Client: Which surface does the binder cover on this target, a DUF2511 domain-containing protein from Chryseobacterium?

The target sequence: MSCNSTEHKTLKFTKANYNGKWPFSVSQVEIYCSGYSQIYCKADNGKTYALNGSAKGASHNDPSISKVEEIWLDDPDWEGLKISYGDFITQGLILCENR

The starting binder, a minibinder of 87 residues: NILEEAKKILDEEYKKFMSETKNERLKEIIARIFAQLLKEFIYDYTDFVIYGPEDEKTREYLLKKFLEELKEKVKEKSKIIEKKSKQ

The two are predicted to dock like this:
């Protein structure tokens, strides 16, 4: 089993060390880029989620990619709103550029 | 155009709730909810249009799926708003 892939450099984020509101119901995610701009997160629950439109489109028929809404938290200060995960997309896009 | 359809769906529900709501705090929450739904849709839409597949049939199919997902989110948020307006 290979632990390394040149196609999937990742950034790790944990709830414990995150500066700001943590947007997920899981405690750890690994962000990676695929293709030109597809941003995914692999959560510590063993599932992978598509975060942006190009990832959602590319993975639409892939049963191994789950919908981010499964782990996306409501904002405790603004009932009815979600906590933005846009920072994770921004960080992932940097990975796309540094490949 | 899928983006114009999405805007129309959001605008119609937004106007409906704003016309039914007198509480100023609830009006602010409604405005923020619909602004967030639109912002998230536009972001996914724009990224997909730029970097998604060029095959027109595949692109149209997937954009319709994005729109259907928006419709489901609107239904979910509408239930939350209706619950708040009855309190």
């Amino acid at each position: 089993m290979s632990c390394n892939s040149t196609e999937h450099k990742t950034l790790k984020f944990t709830k414990a060390n995150y500066n700001g509101k943590w947007p997920f119901s899981v405690s750890q995610v690994e962000i990676y880029c695929s293709g030109y701009s597809q941003i995914y997160c692999k959560a510590d629950n063993g599932k992978t989620y598509a975060l942006n439109g190009s990832a959602k489109g590319a993975s639409h028929n892939d049963p191994s990619i789950s919908k981010v809404e499964e782990i996306w938290l409501d904002d405790p200060d603004w009932e009815g709103l979600k906590i933005s995960y846009g920072d994770f997309i921004t960080q992932g896009l940097i990975l796309c550029e540094n490949r | 155009n899928i983006l114009e359809e999405a805007k129309k769906i959001l605008d119609e529900e937004y106007k409906k709730f704003m016309s039914e709501t007198k509480n100023e705090r609830l009006k602010e929450i409604i405005a923020r909810i619909f602004a967030q739904l639109l912002k998230e849709f536009i972001y996914d839409y724009t990224d997909f249009v730029i970097y998604g597949p060029e095959d027109e049939k595949t692109r149209e199919y997937l954009l319709k799926k994005f729109l259907e997902e928006l419709k489901e989110k609107v239904k979910e948020k509408s239930k939350i708003i209706e619950k708040k307006s009855k309190q």

Consultant: It covers the target's helix around Gly53, Ser54, Lys56 and Gly57, and a loop running from Trp78 to Lys82, using its own second and third helices. All structures and binding effects here are computed, not measured. Each step is compared with the reference, the best design up to that point.

Client: Does tyrosine in place of the binder's Phe66 strengthen its hold on the target?

Consultant: No, predicted binding gets much weaker. Phe66, in the third helix, rests against the target's Gly53 and Lys56. Tyrosine gives up that packing for a hydrogen bond to the Gly53 backbone. Glycine has no side chain, so a flat ring can lie close to it, and the added hydroxyl probably spoils that fit.

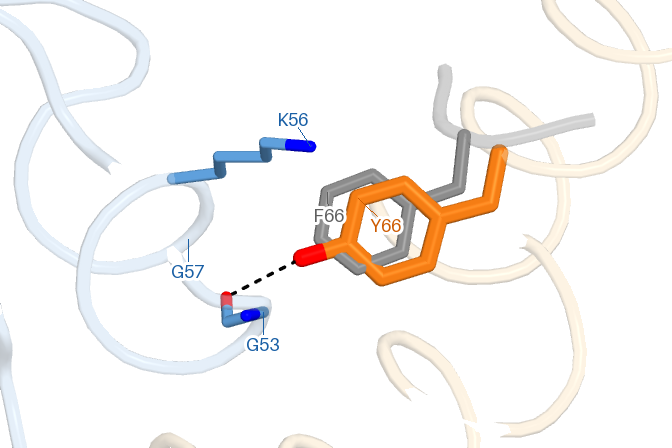
Tyrosine in place of Phe66, with the old side chain gray, the new one orange, and the target's Gly53, Lys56 and Gly57 blue. Throughout, dashed lines are the polar contacts of just the one model drawn; the discussion ignores those that don't recur across predictions.

Client: Do methionine in place of Gln36, asparagine in place of Asp44 and glutamine in place of Tyr51 together favour binding?

Consultant: They strongly disfavour it in the prediction, which yields no reliable bound arrangement. All three sit in the second helix. Gln36 hydrogen-bonds to the target's Lys82 backbone, Asp44 forms a salt bridge with its Lys56, and Tyr51 leans on its Tyr36 and Ser37. Losing the hydrogen bond or the charge could matter, but the effects cannot be separated.

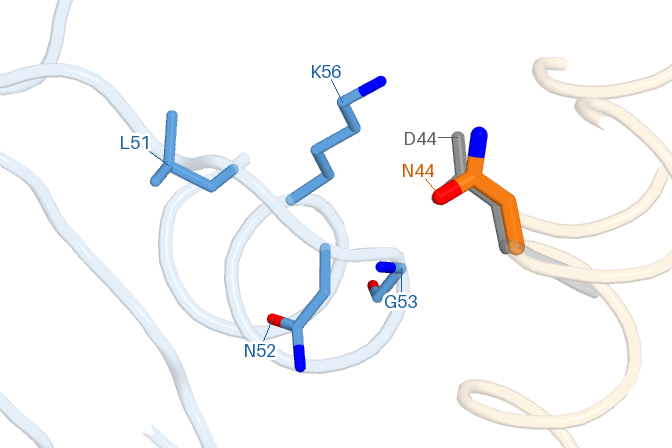
Asparagine in place of Asp44, with the target's Leu51, Asn52, Gly53 and Lys56.

Client: What do aspartate in place of Glu40 and glutamate in place of Tyr61 do to the strength of the complex?

Consultant: They are predicted to strengthen it, and both enter the reference. Glu40 packs against the target's Trp72, which the shorter aspartate only grazes. Tyr61 brushes the target's His60, while glutamate makes no lasting contact. With less contact at both positions, the interface offers no clear explanation for the gain.

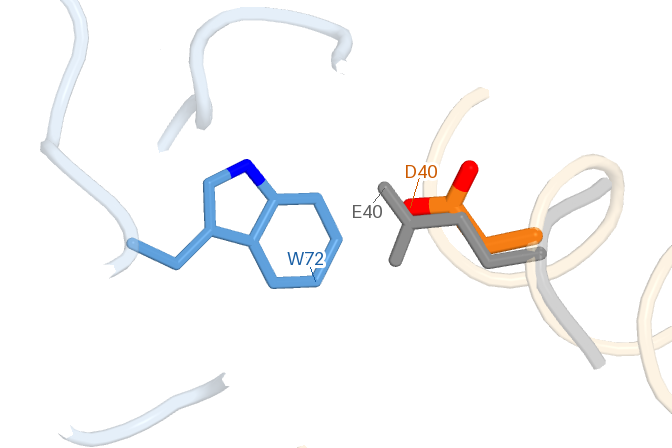
Aspartate in place of Glu40, beside the target's Trp72.

Client: Is the variant with isoleucine in place of Leu62 better, worse or the same for binding?

Consultant: Better, by prediction, so it becomes the reference. Both side chains pack from the third helix against the target's Gly57 and His60. Isoleucine branches closer to the backbone and may fit this patch more snugly. The gain comes even though the binder's Asp47 loses its hydrogen bond to the target's Ser37.

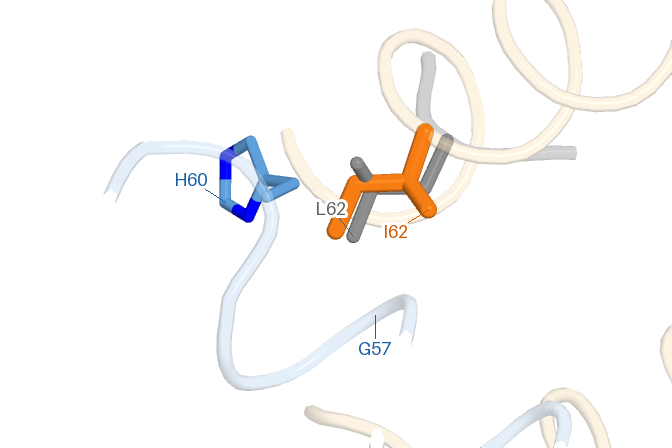
Isoleucine in place of Leu62, with the target's Gly57 and His60.

Client: Do lysine in place of Arg25, phenylalanine in place of Glu28 and leucine in place of Ile33 leave binding unchanged?

Consultant: No, computed binding drops sharply. Arg25 lies against the target's Trp78 and Glu28 skims it, but neither replacement settles on the target. Leucine keeps Ile33's contact with the target's Leu81 and misses Gly80. Farther along the second helix, Tyr43, Asp44 and Asp47 also lose contacts, suggesting that the whole helix sits less well.

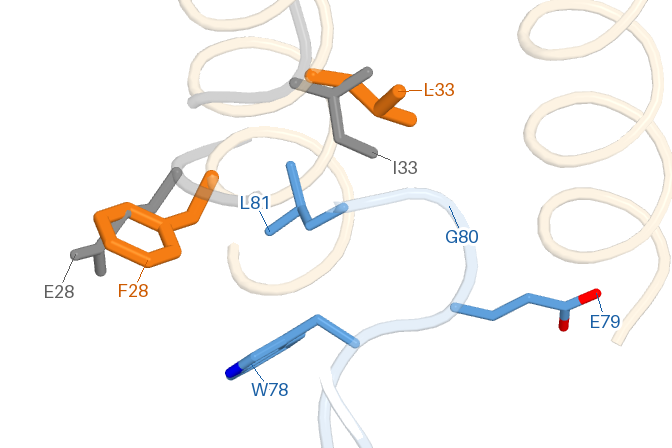
Leucine in place of Ile33 and phenylalanine in place of Glu28, with the target's Trp78, Glu79, Gly80 and Leu81.

Client: Does tyrosine in place of Gln36 tighten the binder's grip?

Consultant: No, the modelled grip gets weaker. The ring keeps contact with the target's Leu81 and Lys82 and reaches Trp72, but glutamine's hydrogen bond to the Lys82 backbone disappears. Neighbouring contacts rearrange, and the binder's Asp44 loses its bond to the target's Gly53. Extra packing apparently cannot replace a well-placed amide.

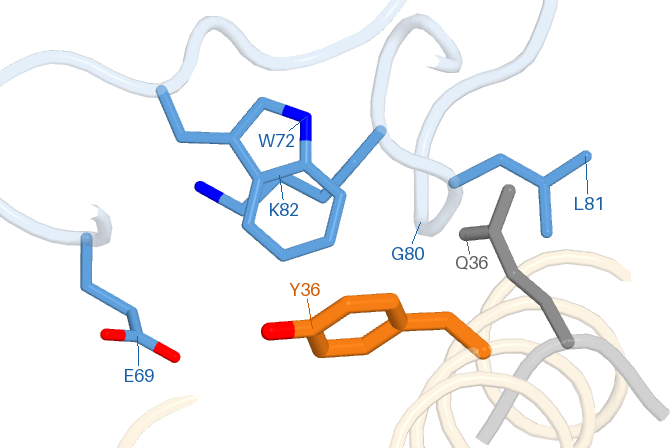
Tyrosine in place of Gln36, with the target's Glu69, Trp72, Gly80, Leu81 and Lys82.

Client: Do alanine in place of Phe48, isoleucine in place of Tyr51 and leucine in place of Ile80 favour or disfavour binding?

Consultant: They are expected to disfavour it. Phe48 covers the target's Gly53 and Gly57, whereas alanine hardly reaches the surface. Isoleucine retains Tyr51's partners and adds the target's Ser54, and leucine shifts from the target's Gly80 to Glu79. The binder's Asp47 also loses hold of the target's Asn52. Removing the Phe48 ring is a plausible cause, though it is not tested alone.

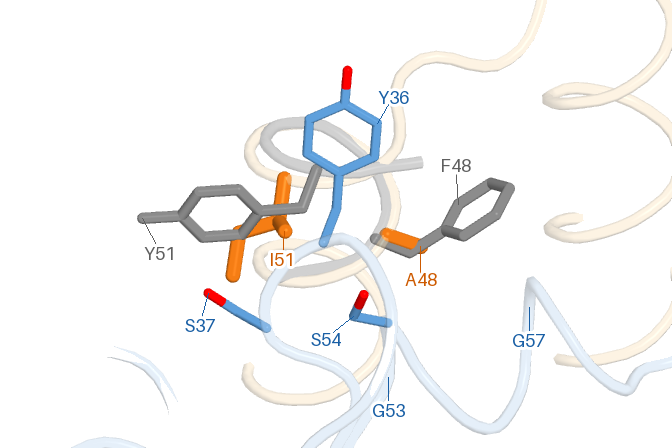
Isoleucine in place of Tyr51 and alanine in place of Phe48, with the target's Tyr36, Ser37, Gly53, Ser54 and Gly57.

Client: What do threonine in place of Glu28 and asparagine in place of Ile62 do to the complex?

Consultant: They weaken it, according to the prediction. Threonine loses Glu28's faint touch on the target's Trp78. Asparagine still meets the target's Gly57 and His60, and even hydrogen-bonds to the histidine. That bond may not repay the cost of shielding a polar group from water, although either substitution could be responsible.

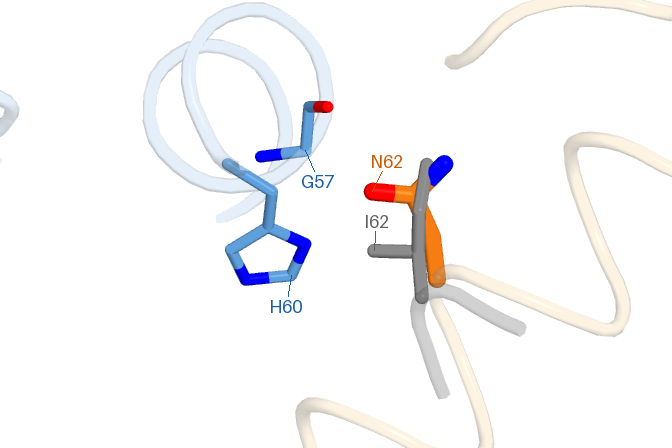
Asparagine in place of Ile62, with the target's Gly57 and His60.

Client: With lysine in place of Arg32 and tyrosine in place of Phe48, is binding better, worse or the same?

Consultant: Predicted binding is about the same, so the reference stays. Lysine, also long and positive, keeps Arg32's packing against the target's Trp78 and Leu81. Tyrosine covers the target's Gly53 and Gly57 as phenylalanine does. There seems to be room for a hydroxyl here, unlike at binder position 66.

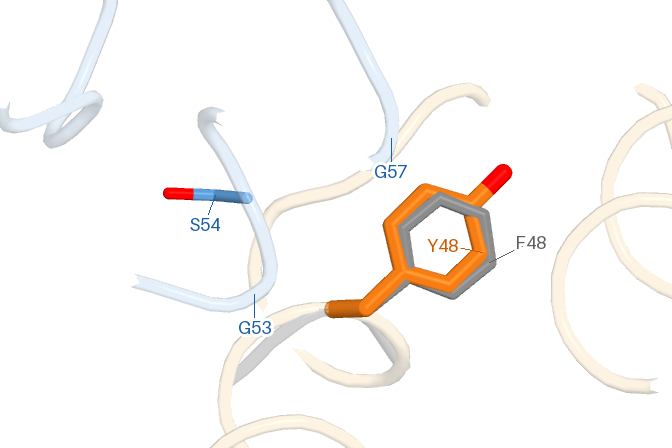
Tyrosine in place of Phe48, with the target's Gly53, Ser54 and Gly57.

Client: Does isoleucine in place of Tyr43 leave binding unchanged?

Consultant: No, modelled binding goes down. Tyr43 extends from the second helix to the target's Ile89, while isoleucine finds no stable partner. Being hydrophobic is apparently not enough without the reach to span that gap.

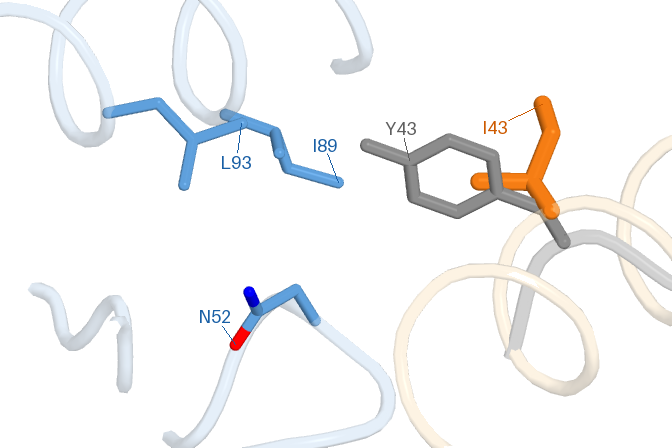
Isoleucine in place of Tyr43, with the target's Asn52, Ile89 and Leu93.

Client: Does histidine in place of Lys84 strengthen the hold?

Consultant: No, computed binding stays roughly where it is, and the lysine remains. Near the end of the third helix, Lys84 forms a salt bridge with the target's Glu79. Histidine rests against the target's Trp78 instead, and the binder's Lys83 takes over the salt bridge, which may compensate.

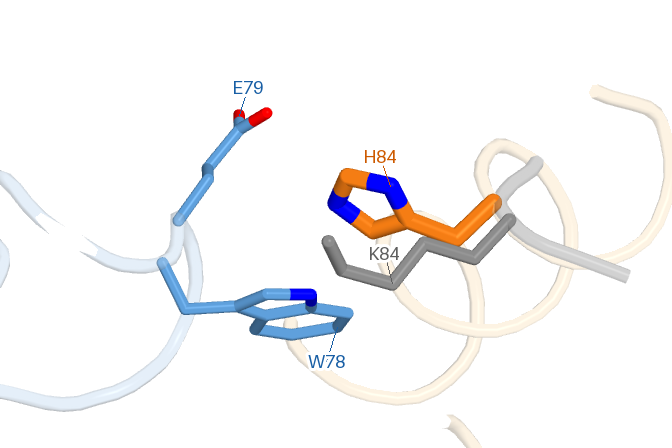
Histidine in place of Lys84, with the target's Trp78 and Glu79.

Client: Does valine in place of Ile80 favour or disfavour binding?

Consultant: It is predicted to do neither, and is not kept. Ile80 lies against the target's Gly80, and the smaller valine only just touches it. That contact seems to contribute little.

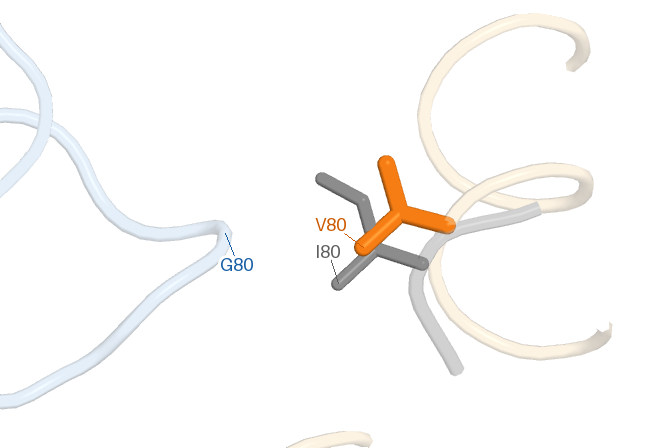
Valine in place of Ile80, beside the target's Gly80.

Client: What do asparagine in place of Tyr51, isoleucine in place of Lys65 and phenylalanine in place of Ile80 do to the complex?

Consultant: They strengthen it in the prediction, and all three join the reference. Asparagine trades Tyr51's packing for a hydrogen bond to the target's Ser37. Isoleucine, like Lys65, merely brushes the target's His60. Phenylalanine spreads over the target's Glu79 as well as Gly80. The new bond and the broader ring could both help, but neither can be credited alone.

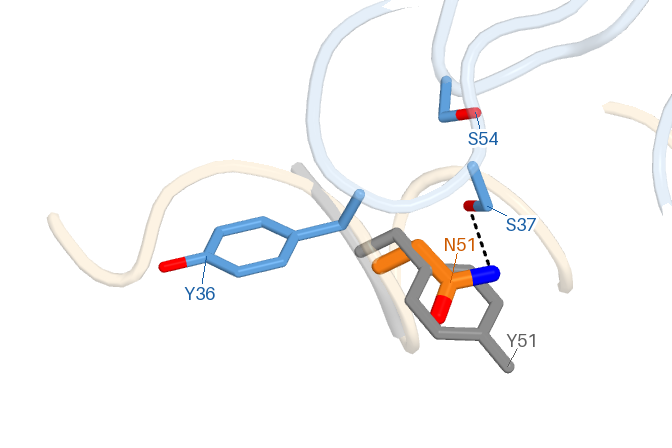
Asparagine in place of Tyr51, with the target's Tyr36, Ser37 and Ser54.

Client: How does the variant with phenylalanine in place of Arg25 and tyrosine in place of Asp44 compare with the reference?

Consultant: Its predicted binding is far worse. Phenylalanine fails to keep Arg25's contact with the target's Trp78. Tyrosine packs against the target's Asn52, Gly53 and Lys56 and hydrogen-bonds to its Tyr85, but forfeits Asp44's salt bridge to Lys56 and bond to the Gly53 backbone. The binder's Glu69 pairs with Lys56 instead, apparently without making up for the losses.

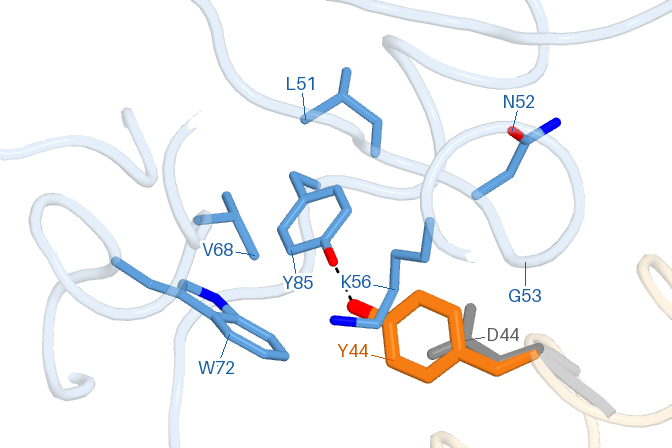
Tyrosine in place of Asp44, with target residues including Asn52, Gly53, Lys56 and Tyr85.

Client: Do threonine in place of Ile33, lysine in place of Tyr43 and tyrosine in place of Ile62 leave binding unchanged?

Consultant: No, it is computed to fall steeply. Threonine only grazes the target's Gly80 and Leu81, where Ile33 packs. Lysine abandons the target's Ile89 and skims Gly86, while tyrosine keeps Ile62's partners, Gly57 and His60. Thinner hydrophobic contact along the second helix probably contributes, in line with the earlier cost of replacing Tyr43.

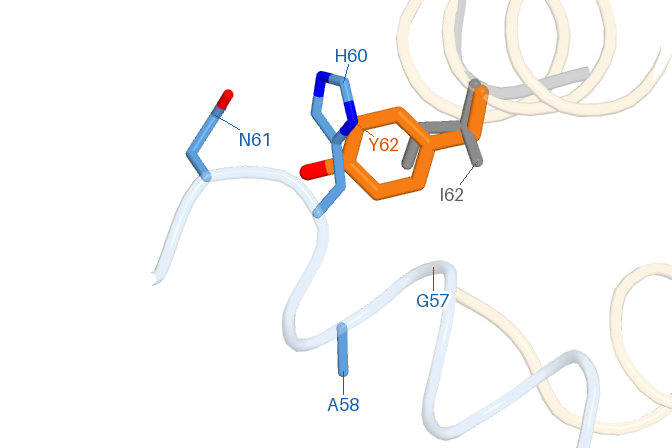
Tyrosine in place of Ile62, with the target's Gly57, Ala58, His60 and Asn61.

Client: Does leucine in place of Asp47 strengthen binding?

Consultant: No, predicted binding gets far weaker. Asp47 hydrogen-bonds to the target's Asn52 and Ser54 and to the backbone of Gly53 and Ser54. A carboxylate suits the exposed backbone amides at the start of a helix. Leucine cannot make those bonds and lies against the target's Ser37 and Leu93 instead. The binder's Gln36 and Asp44 lose contacts too, so Asp47 probably anchors the wider interface.

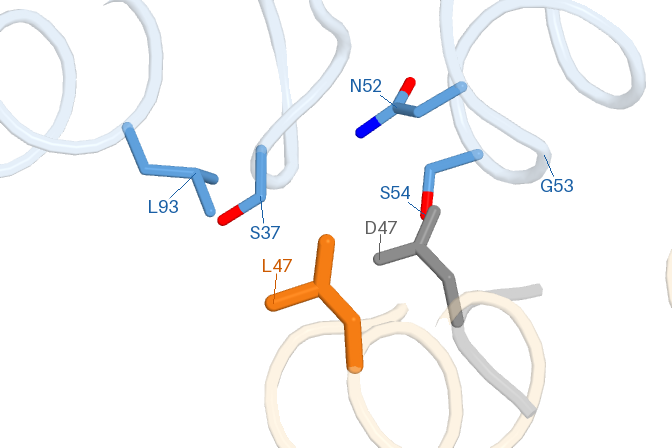
Leucine in place of Asp47, with the target's Ser37, Asn52, Gly53, Ser54 and Leu93.

Client: Does isoleucine in place of Lys84 favour or disfavour binding?

Consultant: Neither, in the model, so the reference is unchanged. Isoleucine scarcely touches the target's Glu79 and cannot form the salt bridge. As with histidine, little is lost, perhaps because a charge pair at the edge of an interface competes with water.

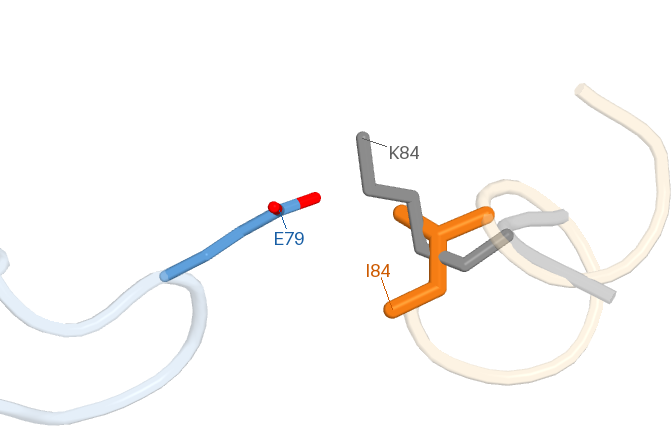
Isoleucine in place of Lys84, beside the target's Glu79.

Client: What do glutamine in place of Phe48, leucine in place of Phe80 and tyrosine in place of Lys84 do to the complex?

Consultant: They are predicted to weaken it. Glutamine only brushes the target glycines that Phe48 covers. Leucine keeps the target's Glu79 but loses Gly80, and tyrosine exchanges the salt bridge to Glu79 for hydrogen bonds. Since position 84 tolerates other substitutions, losing one or both phenylalanine rings is the likelier cause.

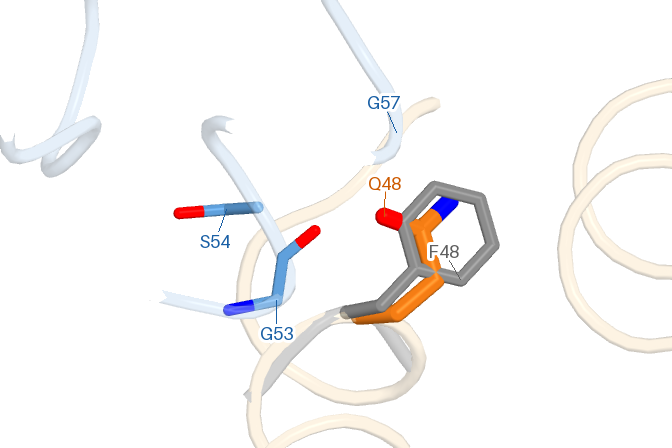
Glutamine in place of Phe48, with the target's Gly53, Ser54 and Gly57.

Client: Which design comes out best overall?

Consultant: The one that carries Asp40, Asn51, Glu61, Ile62, Ile65 and Phe80. It is predicted to bind far better than the starting binder, with a confidently modelled interface.

Its sequence: NILEEAKKILDEEYKKFMSETKNERLKEIIARIFAQLLKDFIYDYTDFVINGPEDEKTREEILKIFLEELKEKVKEKSKFIEKKSKQ

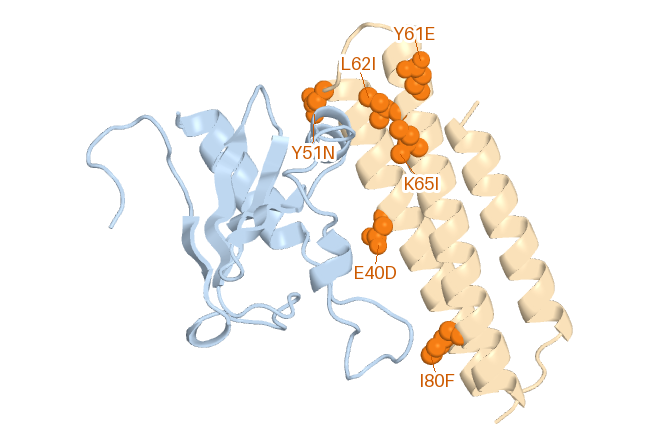
The whole final complex, with the target pale blue, the binder pale orange, and side chains that differ from the start as orange spheres.

Client: So what does this target want from a binder?

Consultant: The predictions favour aspartate at binder position 47, bonded to the target's Asn52, Gly53 and Ser54, with hydrophobic side chains over the nearby glycines: phenylalanine at 66 and isoleucine at 62. They also favour glutamine at 36 for the target's Lys82 backbone and tyrosine at 43 for its Ile89.

Substitutions made in groups give less certain support for Asp44 facing the target's Lys56, an aromatic ring at 48, and Arg25 and Ile33 along the target's Trp78 loop. Asn51 and Phe80 belong to a favourable combination, as do Asp40 and Glu61, while position 84 is tolerant.

The predictions argue against adding a hydroxyl at 66, shortening the side chain at 43, or trading the hydrogen bonds at 36 and 47 for bulk and packing.